The target was a DUF2470 domain-containing protein from Cyanobacteriota.

Target sequence: MADPLTPAISDRICKHMNDDHAEAIALYARALGQQPEATAATMLRIDAQGMDLEAQVNGDTVPLRIAFDHELADSEDAHQTLIALVKQARASLTSA

Starting minibinder sequence: SPEEMQGLKDLIFYLGFIEDQFTEENVAEAMEIIKNSKDAKEALAKIKVWYKKDVLAPIKAAQ

Computed backbone of the complex, before any changes:
Amino acid sequence: MADPLTPAISDRICKHMNDDHAEAIALYARALGQQPEATAATMLRIDAQGMDLEAQVNGDTVPLRIAFDHELADSEDAHQTLIALVKQARASLTSA
Amino acid sequence: SPEEMQGLKDLIFYLGFIEDQFTEENVAEAMEIIKNSKDAKEALAKIKVWYKKDVLAPIKAAQ
Repeated sequence: MADPLTPAISDRICKHMNDDHAEAIALYARALGQQPEATAATMLRIDAQGMDLEAQVNGDTVPLRIAFDHELADSEDAHQTLIALVKQARASLTSA
Repeated sequence: SPEEMQGLKDLIFYLGFIEDQFTEENVAEAMEIIKNSKDAKEALAKIKVWYKKDVLAPIKAAQ
């Protein structure tokens, strides 16, 4: 049912996130990567332990690593984790 | 079919990222789009256009 988190599945997730969810990636960088001035970010990789982002901060490219709070079991877990994280990021930024 | 199931998964994944931003009217609008689409792939394409215009843009304008 759900795909294991192979390199090919990781690449597909990153492409989908970069193509369709660029705003979410910027939110991850601002709220979870503690780069409040980030205007954009790209997801470079996702693995079972976390994701690598590249954020645009004041004209600089800043590499970020965001760890998950658990080891991802499969693509469905990755999906649900990324959804939970964007909601957490939005909540964090609106409570300030 | 596998293609139809993947289309449904893609739609659900996309909606999961954005649905917490919906007003009650946005929910009704999204449901109407899905109802009037021939399959999940078509629904997703329409939802992407609708989201940027009718959900995201108003949120950004209010910031």

All structures and effects on binding were computed with a model, not measured.

The binder variant p.Gly16Lys + p.Phe17Met + p.Ala45Lys + p.Val49Lys scored far below its parent, the starting design, and could not be placed reliably. In binder helix 1, Phe17 had rested on target Met17, His21, Leu82, Ile83 and Val86, a largely hydrophobic patch. Lys16 may have brought an unwelcome charge near target Lys87; the two helix 3 sites had lacked steady contacts.

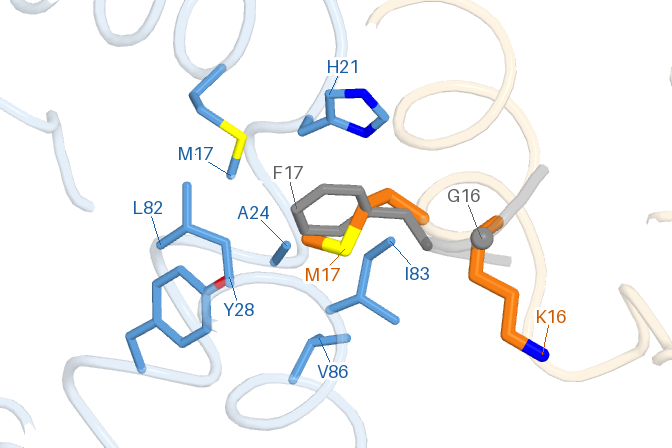
The swaps p.Phe17Met + p.Gly16Lys, old side chains gray and new ones orange, with target residues including Met17, His21 and Ile83 in blue. Throughout, dashed lines are the polar contacts of just the one model drawn; the text counts only contacts that most of the models share.

The predicted effect of p.Asp10Tyr + p.Gln21Phe + p.Lys48His + p.Lys60Asn was strongly negative. No convincing complex emerged, perhaps because helix 3 gave up Lys48 and Lys60, which had formed salt bridges with target Asp20 and Glu23.

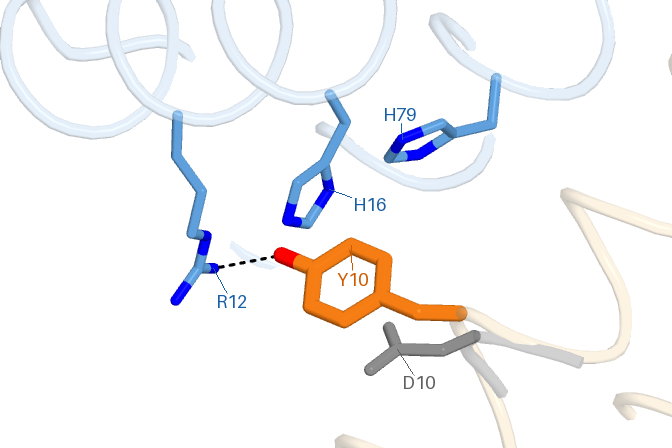
The swap p.Asp10Tyr with target Arg12, His16 and His79.

Predicted binding was much weaker for p.Lys9Phe + p.Tyr14His + p.Gly16Trp + p.Lys48Tyr, with no settled pose. Binder Tyr14 had lain against target Asp20 and His21, and binder Lys48 had paired with that same aspartate, so two swaps plausibly undermined one spot.

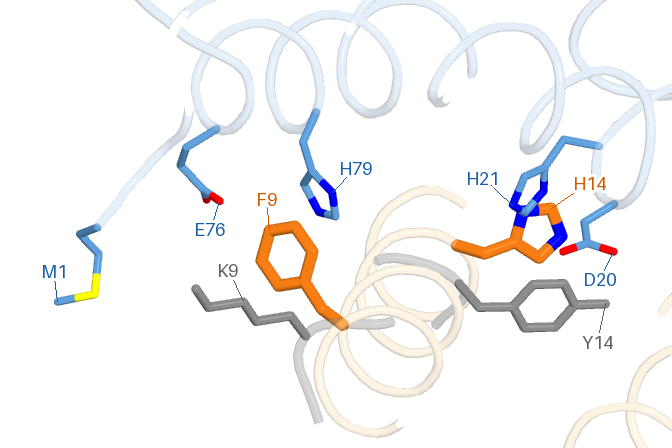
The swaps p.Lys9Phe + p.Tyr14His, overlaid on the parent's pose, with target Met1, Asp20 and His21.

The variant p.Gln6Trp + p.Phe13Thr + p.Tyr14Lys was predicted to be severely damaging, and its placement was uncertain. It removed the neighbouring binder rings that had covered target His79, Asp20 and His21; a short threonine and a flexible lysine probably offered too little packing surface.

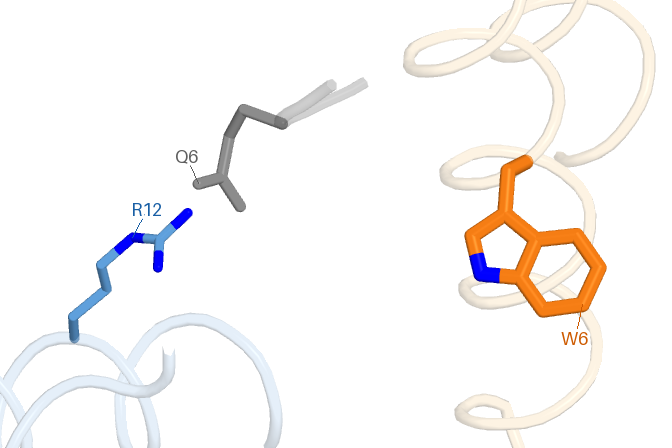
The swap p.Gln6Trp, overlaid on the parent's pose, with target Arg12.

With p.Tyr14Glu + p.Gly16Ala + p.Phe17Ala + p.Lys60Asn, the design scored far below the parent and lacked a dependable pose. Binder Ala17 would have left the hydrophobic patch mostly bare, while Glu14 would have faced a like charge in target Asp20.

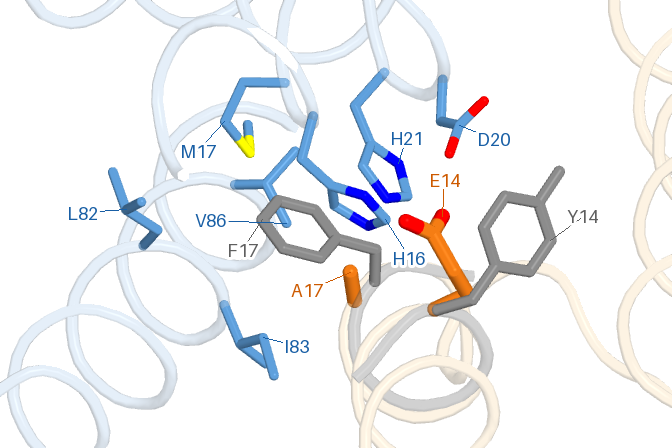
The swaps p.Phe17Ala + p.Tyr14Glu, overlaid on the parent's pose, with target Asp20, His21 and Leu82.

The combination p.Asp10Tyr + p.Tyr14His + p.Gly16Leu + p.Gln21Tyr was predicted to bind far more weakly, in no clear orientation. Binder Gly16 had only grazed target Ile83 and Lys87, and leucine may have crowded that gap, although losing Tyr14 was an equally plausible cause.

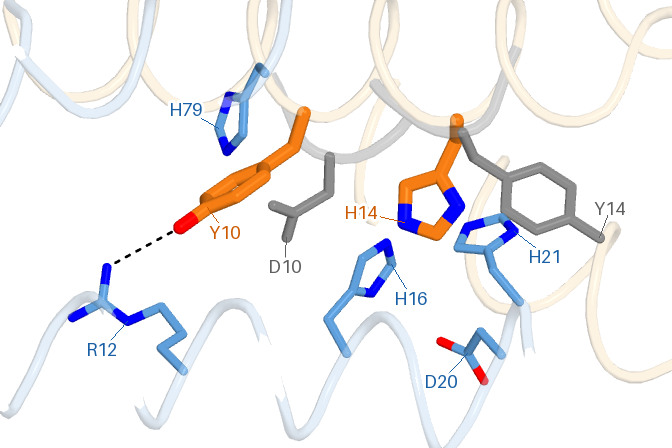
The swaps p.Tyr14His + p.Asp10Tyr with target Arg12, Asp20 and His21.

The variant p.Phe17Met + p.Asp39Asn + p.Leu56Trp was predicted to bind far more tightly and became the parent. Binder Met17 kept phenylalanine's packing partners and backbone hydrogen bond to target Arg90, while binder Phe13 gained target Met17 and Leu82, suggesting that a flexible side chain let the helix settle better. In helix 3, Trp56 reached target Glu23, which lost its salt bridge to binder Lys60. Asn39, in a binder loop, made no steady contact. No swap could be credited alone.

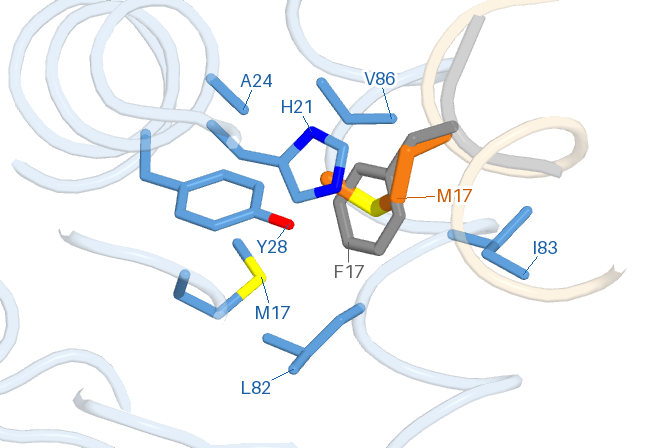
The swap p.Phe17Met with target Met17, His21, Leu82, Ile83 and Val86.

Against this parent, p.Asp10Trp + p.Phe13Tyr + p.Gly16Trp + p.Gln21Asp had a strongly negative predicted effect and gave no reliable complex. Binder Asp10 had been paired with target Arg12, a charge interaction tryptophan could not supply. Tyr13 also added a hydroxyl that the mostly nonpolar patch may have accommodated poorly.

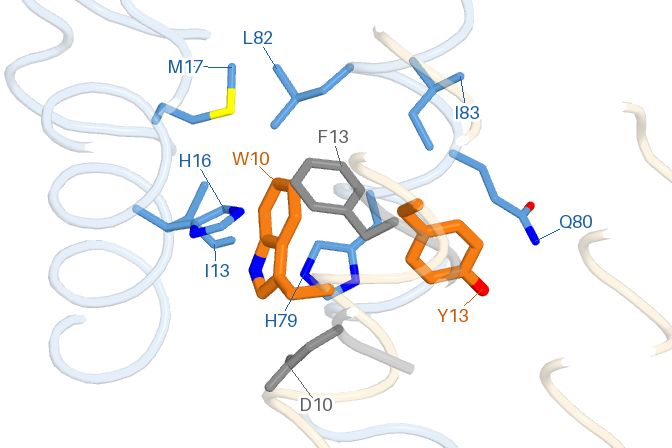
The swaps p.Phe13Tyr + p.Asp10Trp with target Met17, His79, Leu82 and Ile83.

The set p.Ile12Ser + p.Glu29Gln + p.Met31Lys + p.Trp56Leu was predicted to be tolerated, scoring about level with the parent, and was not kept. Binder Leu56 still touched target Glu23, whose bridge to binder Lys60 returned; the other sites stayed out of steady contact. Tryptophan therefore seemed dispensable here, pointing to binder Met17 as the likelier source of the earlier gain.

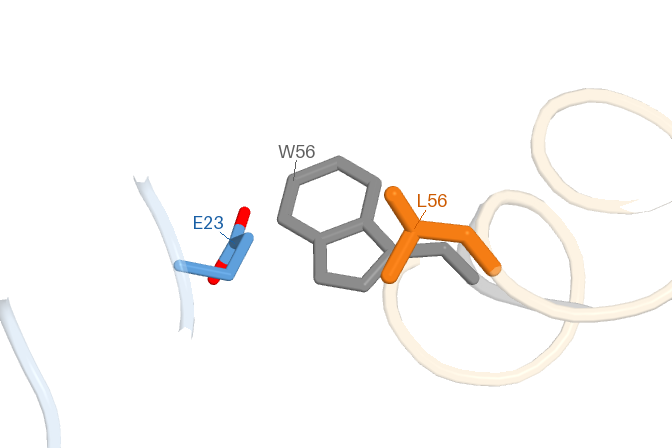
The swap p.Trp56Leu with target Glu23.

For p.Gly16Trp + p.Gln21Tyr + p.Tyr51Trp, predicted binding was much weaker. Binder Trp16 met target Ile83 and binder Tyr21 hydrogen-bonded to target Arg90, while Trp51 found no partner. However, binder Met17 lost target Leu82, so the added bulk may have bought peripheral contacts at the expense of central packing.

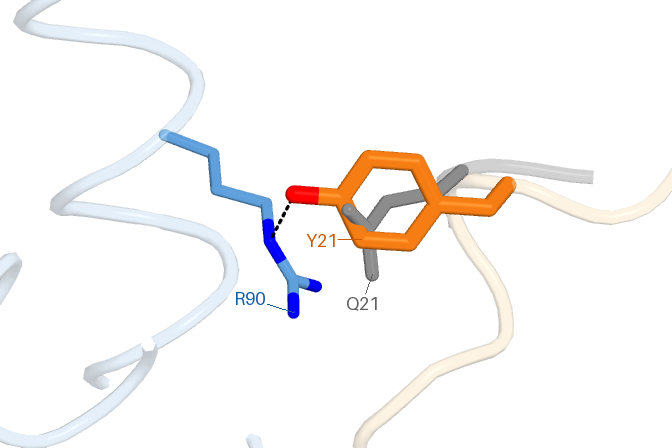
The swap p.Gln21Tyr with target Arg90.

The swaps p.Phe13Ser + p.Met17Ser + p.Ile18Thr were predicted to be highly damaging and left the pose unresolved. Binder Phe13 and Met17 had jointly covered target Met17, Leu82 and Ile83, a surface that small polar serines presumably could not bury.

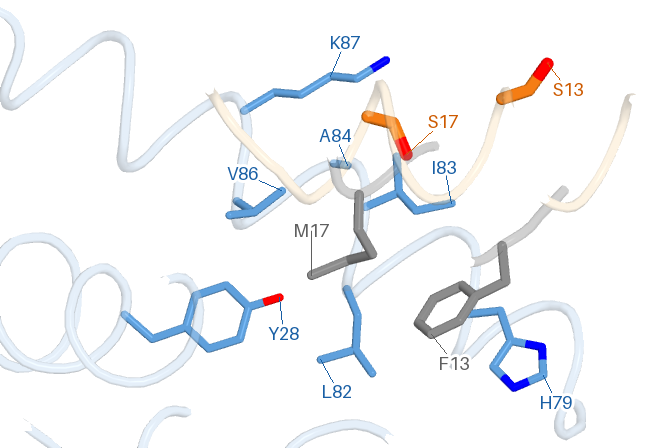
The swaps p.Met17Ser + p.Phe13Ser, overlaid on the parent's pose, with target Leu82, Ile83 and Val86.

The variant p.Lys9Arg + p.Phe13Leu + p.Asp20Ala scored far below the parent, without a trustworthy placement. Leucine kept binder position 13 hydrophobic but lacked the flat ring, and alanine could not reproduce the salt bridge from binder Asp20 to target Arg90. Either loss might have mattered.

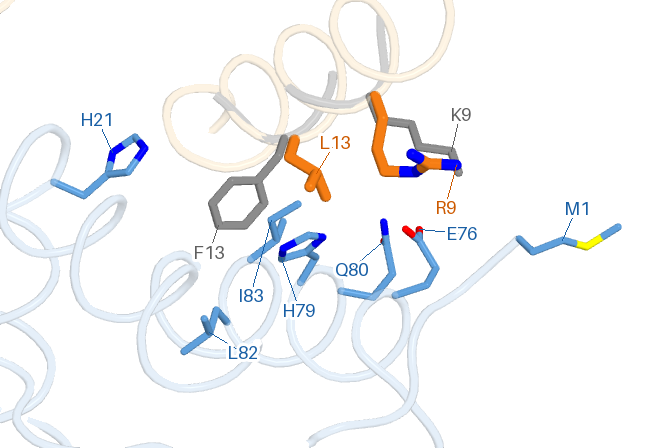
The swaps p.Phe13Leu + p.Lys9Arg, overlaid on the parent's pose, with target Met1, His79 and Ile83.

Predicted binding became far weaker with p.Phe22Leu + p.Glu25Lys + p.Lys41Glu + p.Trp56Leu. This time binder Leu56 lost touch with target Glu23, while Leu22, in a binder loop, gained a backbone hydrogen bond to target Lys87. Neither charge reversal made a steady target contact, and the contacts did not explain so large a drop.

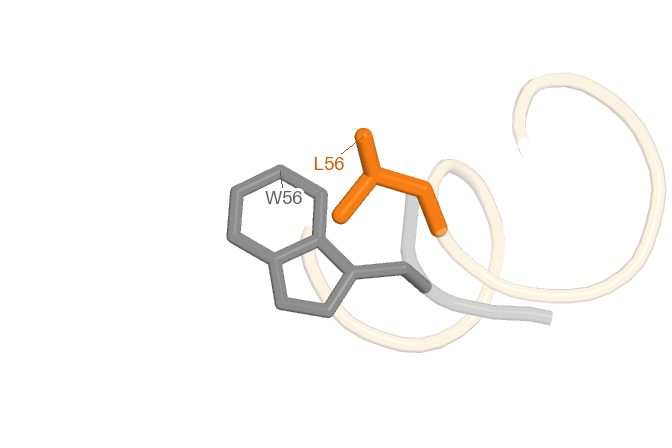
The swap p.Trp56Leu, with the parent overlaid on the variant's pose and no target residue near enough to draw.

The combination p.Ile12Lys + p.Phe22Leu + p.Glu29Gln + p.Ala45Lys was predicted to be advantageous and became the parent. Where binder Ile12 had lacked a partner, Lys12 formed a salt bridge with target Glu76. That was a plausible contributor, since the other swapped sites made no steady contact. Elsewhere, binder Gln21 gained a hydrogen bond to target Arg90, and binder Glu19 and Lys48 settled against target Lys87 and Asp20, respectively.

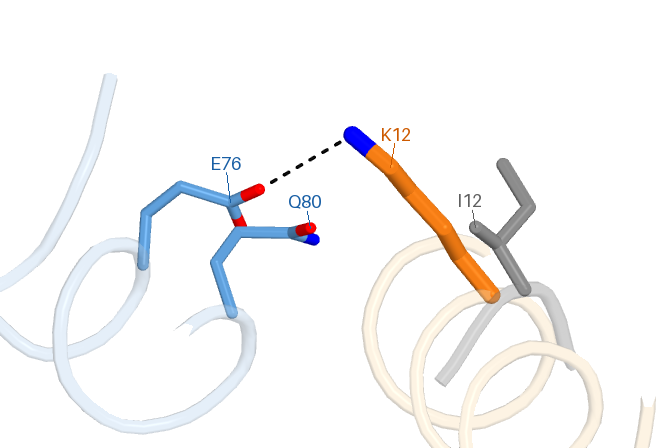
The swap p.Ile12Lys with target Glu76 and Gln80.

On that background, p.Phe13His + p.Tyr14Glu + p.Gly16Ile was predicted to bind much more weakly, with no well-defined pose. Histidine kept a ring at binder position 13, but a smaller, more polar one, and Glu14 again risked repulsion from target Asp20.

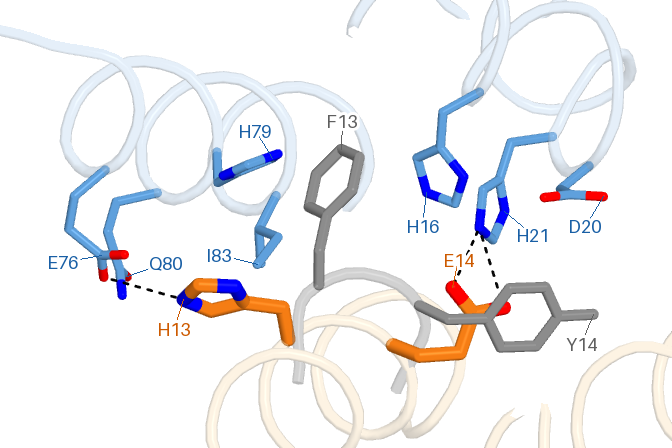
The swaps p.Phe13His + p.Tyr14Glu with target Asp20, His21, His79 and Ile83.

The predicted effect of p.Asp10Pro + p.Lys12Arg + p.Glu19Asn + p.Lys48Ser was sharply negative, and the binder could not be positioned with confidence. The replaced residues had formed salt bridges with target Arg12, Glu76, Lys87 and Asp20, respectively. Only the arginine swap preserved charge, and proline may also have distorted helix 1.

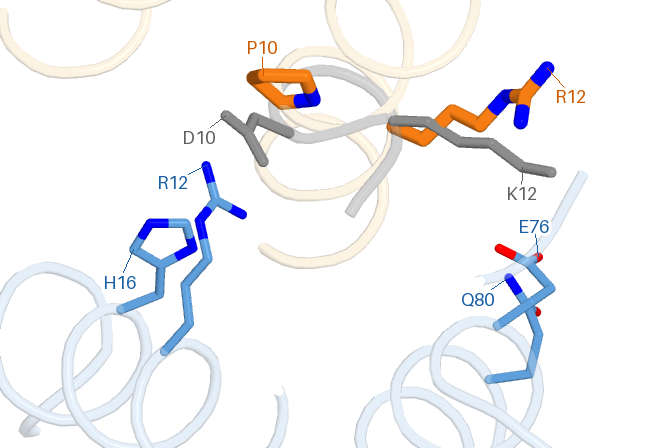
The swaps p.Asp10Pro + p.Lys12Arg, overlaid on the parent's pose, with target Arg12 and Glu76.

The variant p.Lys12Ile + p.Gly16Lys + p.Val49Lys scored below the parent. Binder Lys16 leaned on target Ile83, but the bridge to target Glu76 disappeared, as did contacts from binder Gln6 and Asp10 to target Arg12 and from binder Lys9 to target Met1. This fitted a useful role for Lys12 without isolating it.

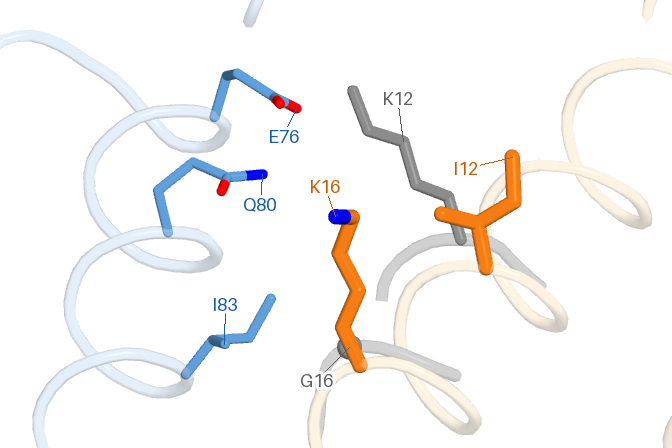
The swaps p.Gly16Lys + p.Lys12Ile with target Glu76, Gln80 and Ile83.

The set p.Lys9Arg + p.Gly16Glu + p.Gln21Glu was predicted to be very damaging. Binder Glu21 formed a salt bridge with target Arg90, but position 9 lost its hydrogen bond to the backbone of target Met1. Binder Glu16 lay against target Ile83, possibly a costly setting for a charge.

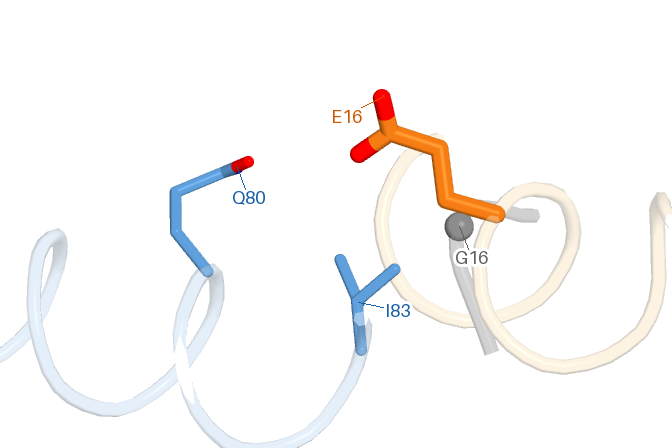
The swap p.Gly16Glu with target Gln80 and Ile83.

With p.Lys9Ile + p.Phe13Ser + p.Tyr14Phe + p.Asp20Ile, predicted binding was far weaker and no credible pose remained. The binder lost the Phe13 ring and its polar partners for target Met1 and Arg90, so the conservative swap at position 14 could not be judged separately.

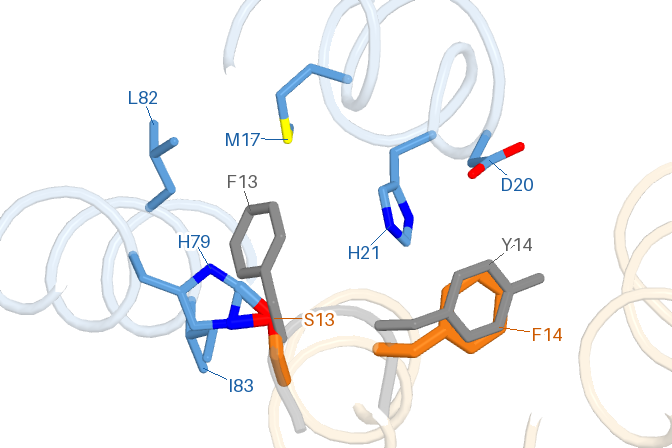
The swaps p.Phe13Ser + p.Tyr14Phe with target Asp20, His21, His79 and Leu82.

The best design overall carried p.Ile12Lys + p.Phe17Met + p.Phe22Leu + p.Glu29Gln + p.Asp39Asn + p.Ala45Lys + p.Leu56Trp. It had a confidently modelled interface and was predicted to bind far more tightly than the start.

Final sequence: SPEEMQGLKDLKFYLGMIEDQLTEENVAQAMEIIKNSKNAKEALKKIKVWYKKDVWAPIKAAQ

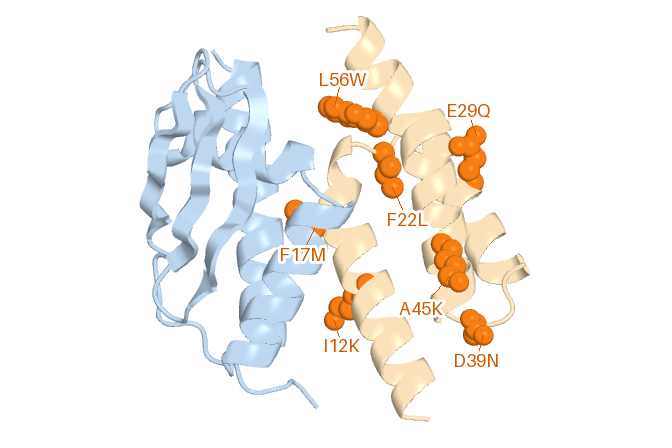
The whole final complex, target pale blue and binder pale orange, with side chains that differ from the start as orange spheres.

The predictions favored a hydrophobic centre on binder helix 1: aromatic Phe13 and flexible Met17 over the patch around target Met17, Leu82 and Ile83, with binder Tyr14 against target Asp20 and His21. Around it they favored complementary charges, with binder Asp10, Glu19 and Asp20 facing target Arg12, Lys87 and Arg90, and binder Lys12 and Lys48 facing target Glu76 and Asp20. Binder Lys9 and Gln21 supplied hydrogen bonds, and tryptophan, or sometimes leucine, at position 56 covered target Glu23.

They disfavored small residues at binder position 17, stripping away the salt bridges, and every variant that replaced binder Phe13, Tyr14 or Gly16. Those swaps always came with others, so individual blame remained an inference, but the predictions pointed to keeping both rings and leaving position 16 without a side chain.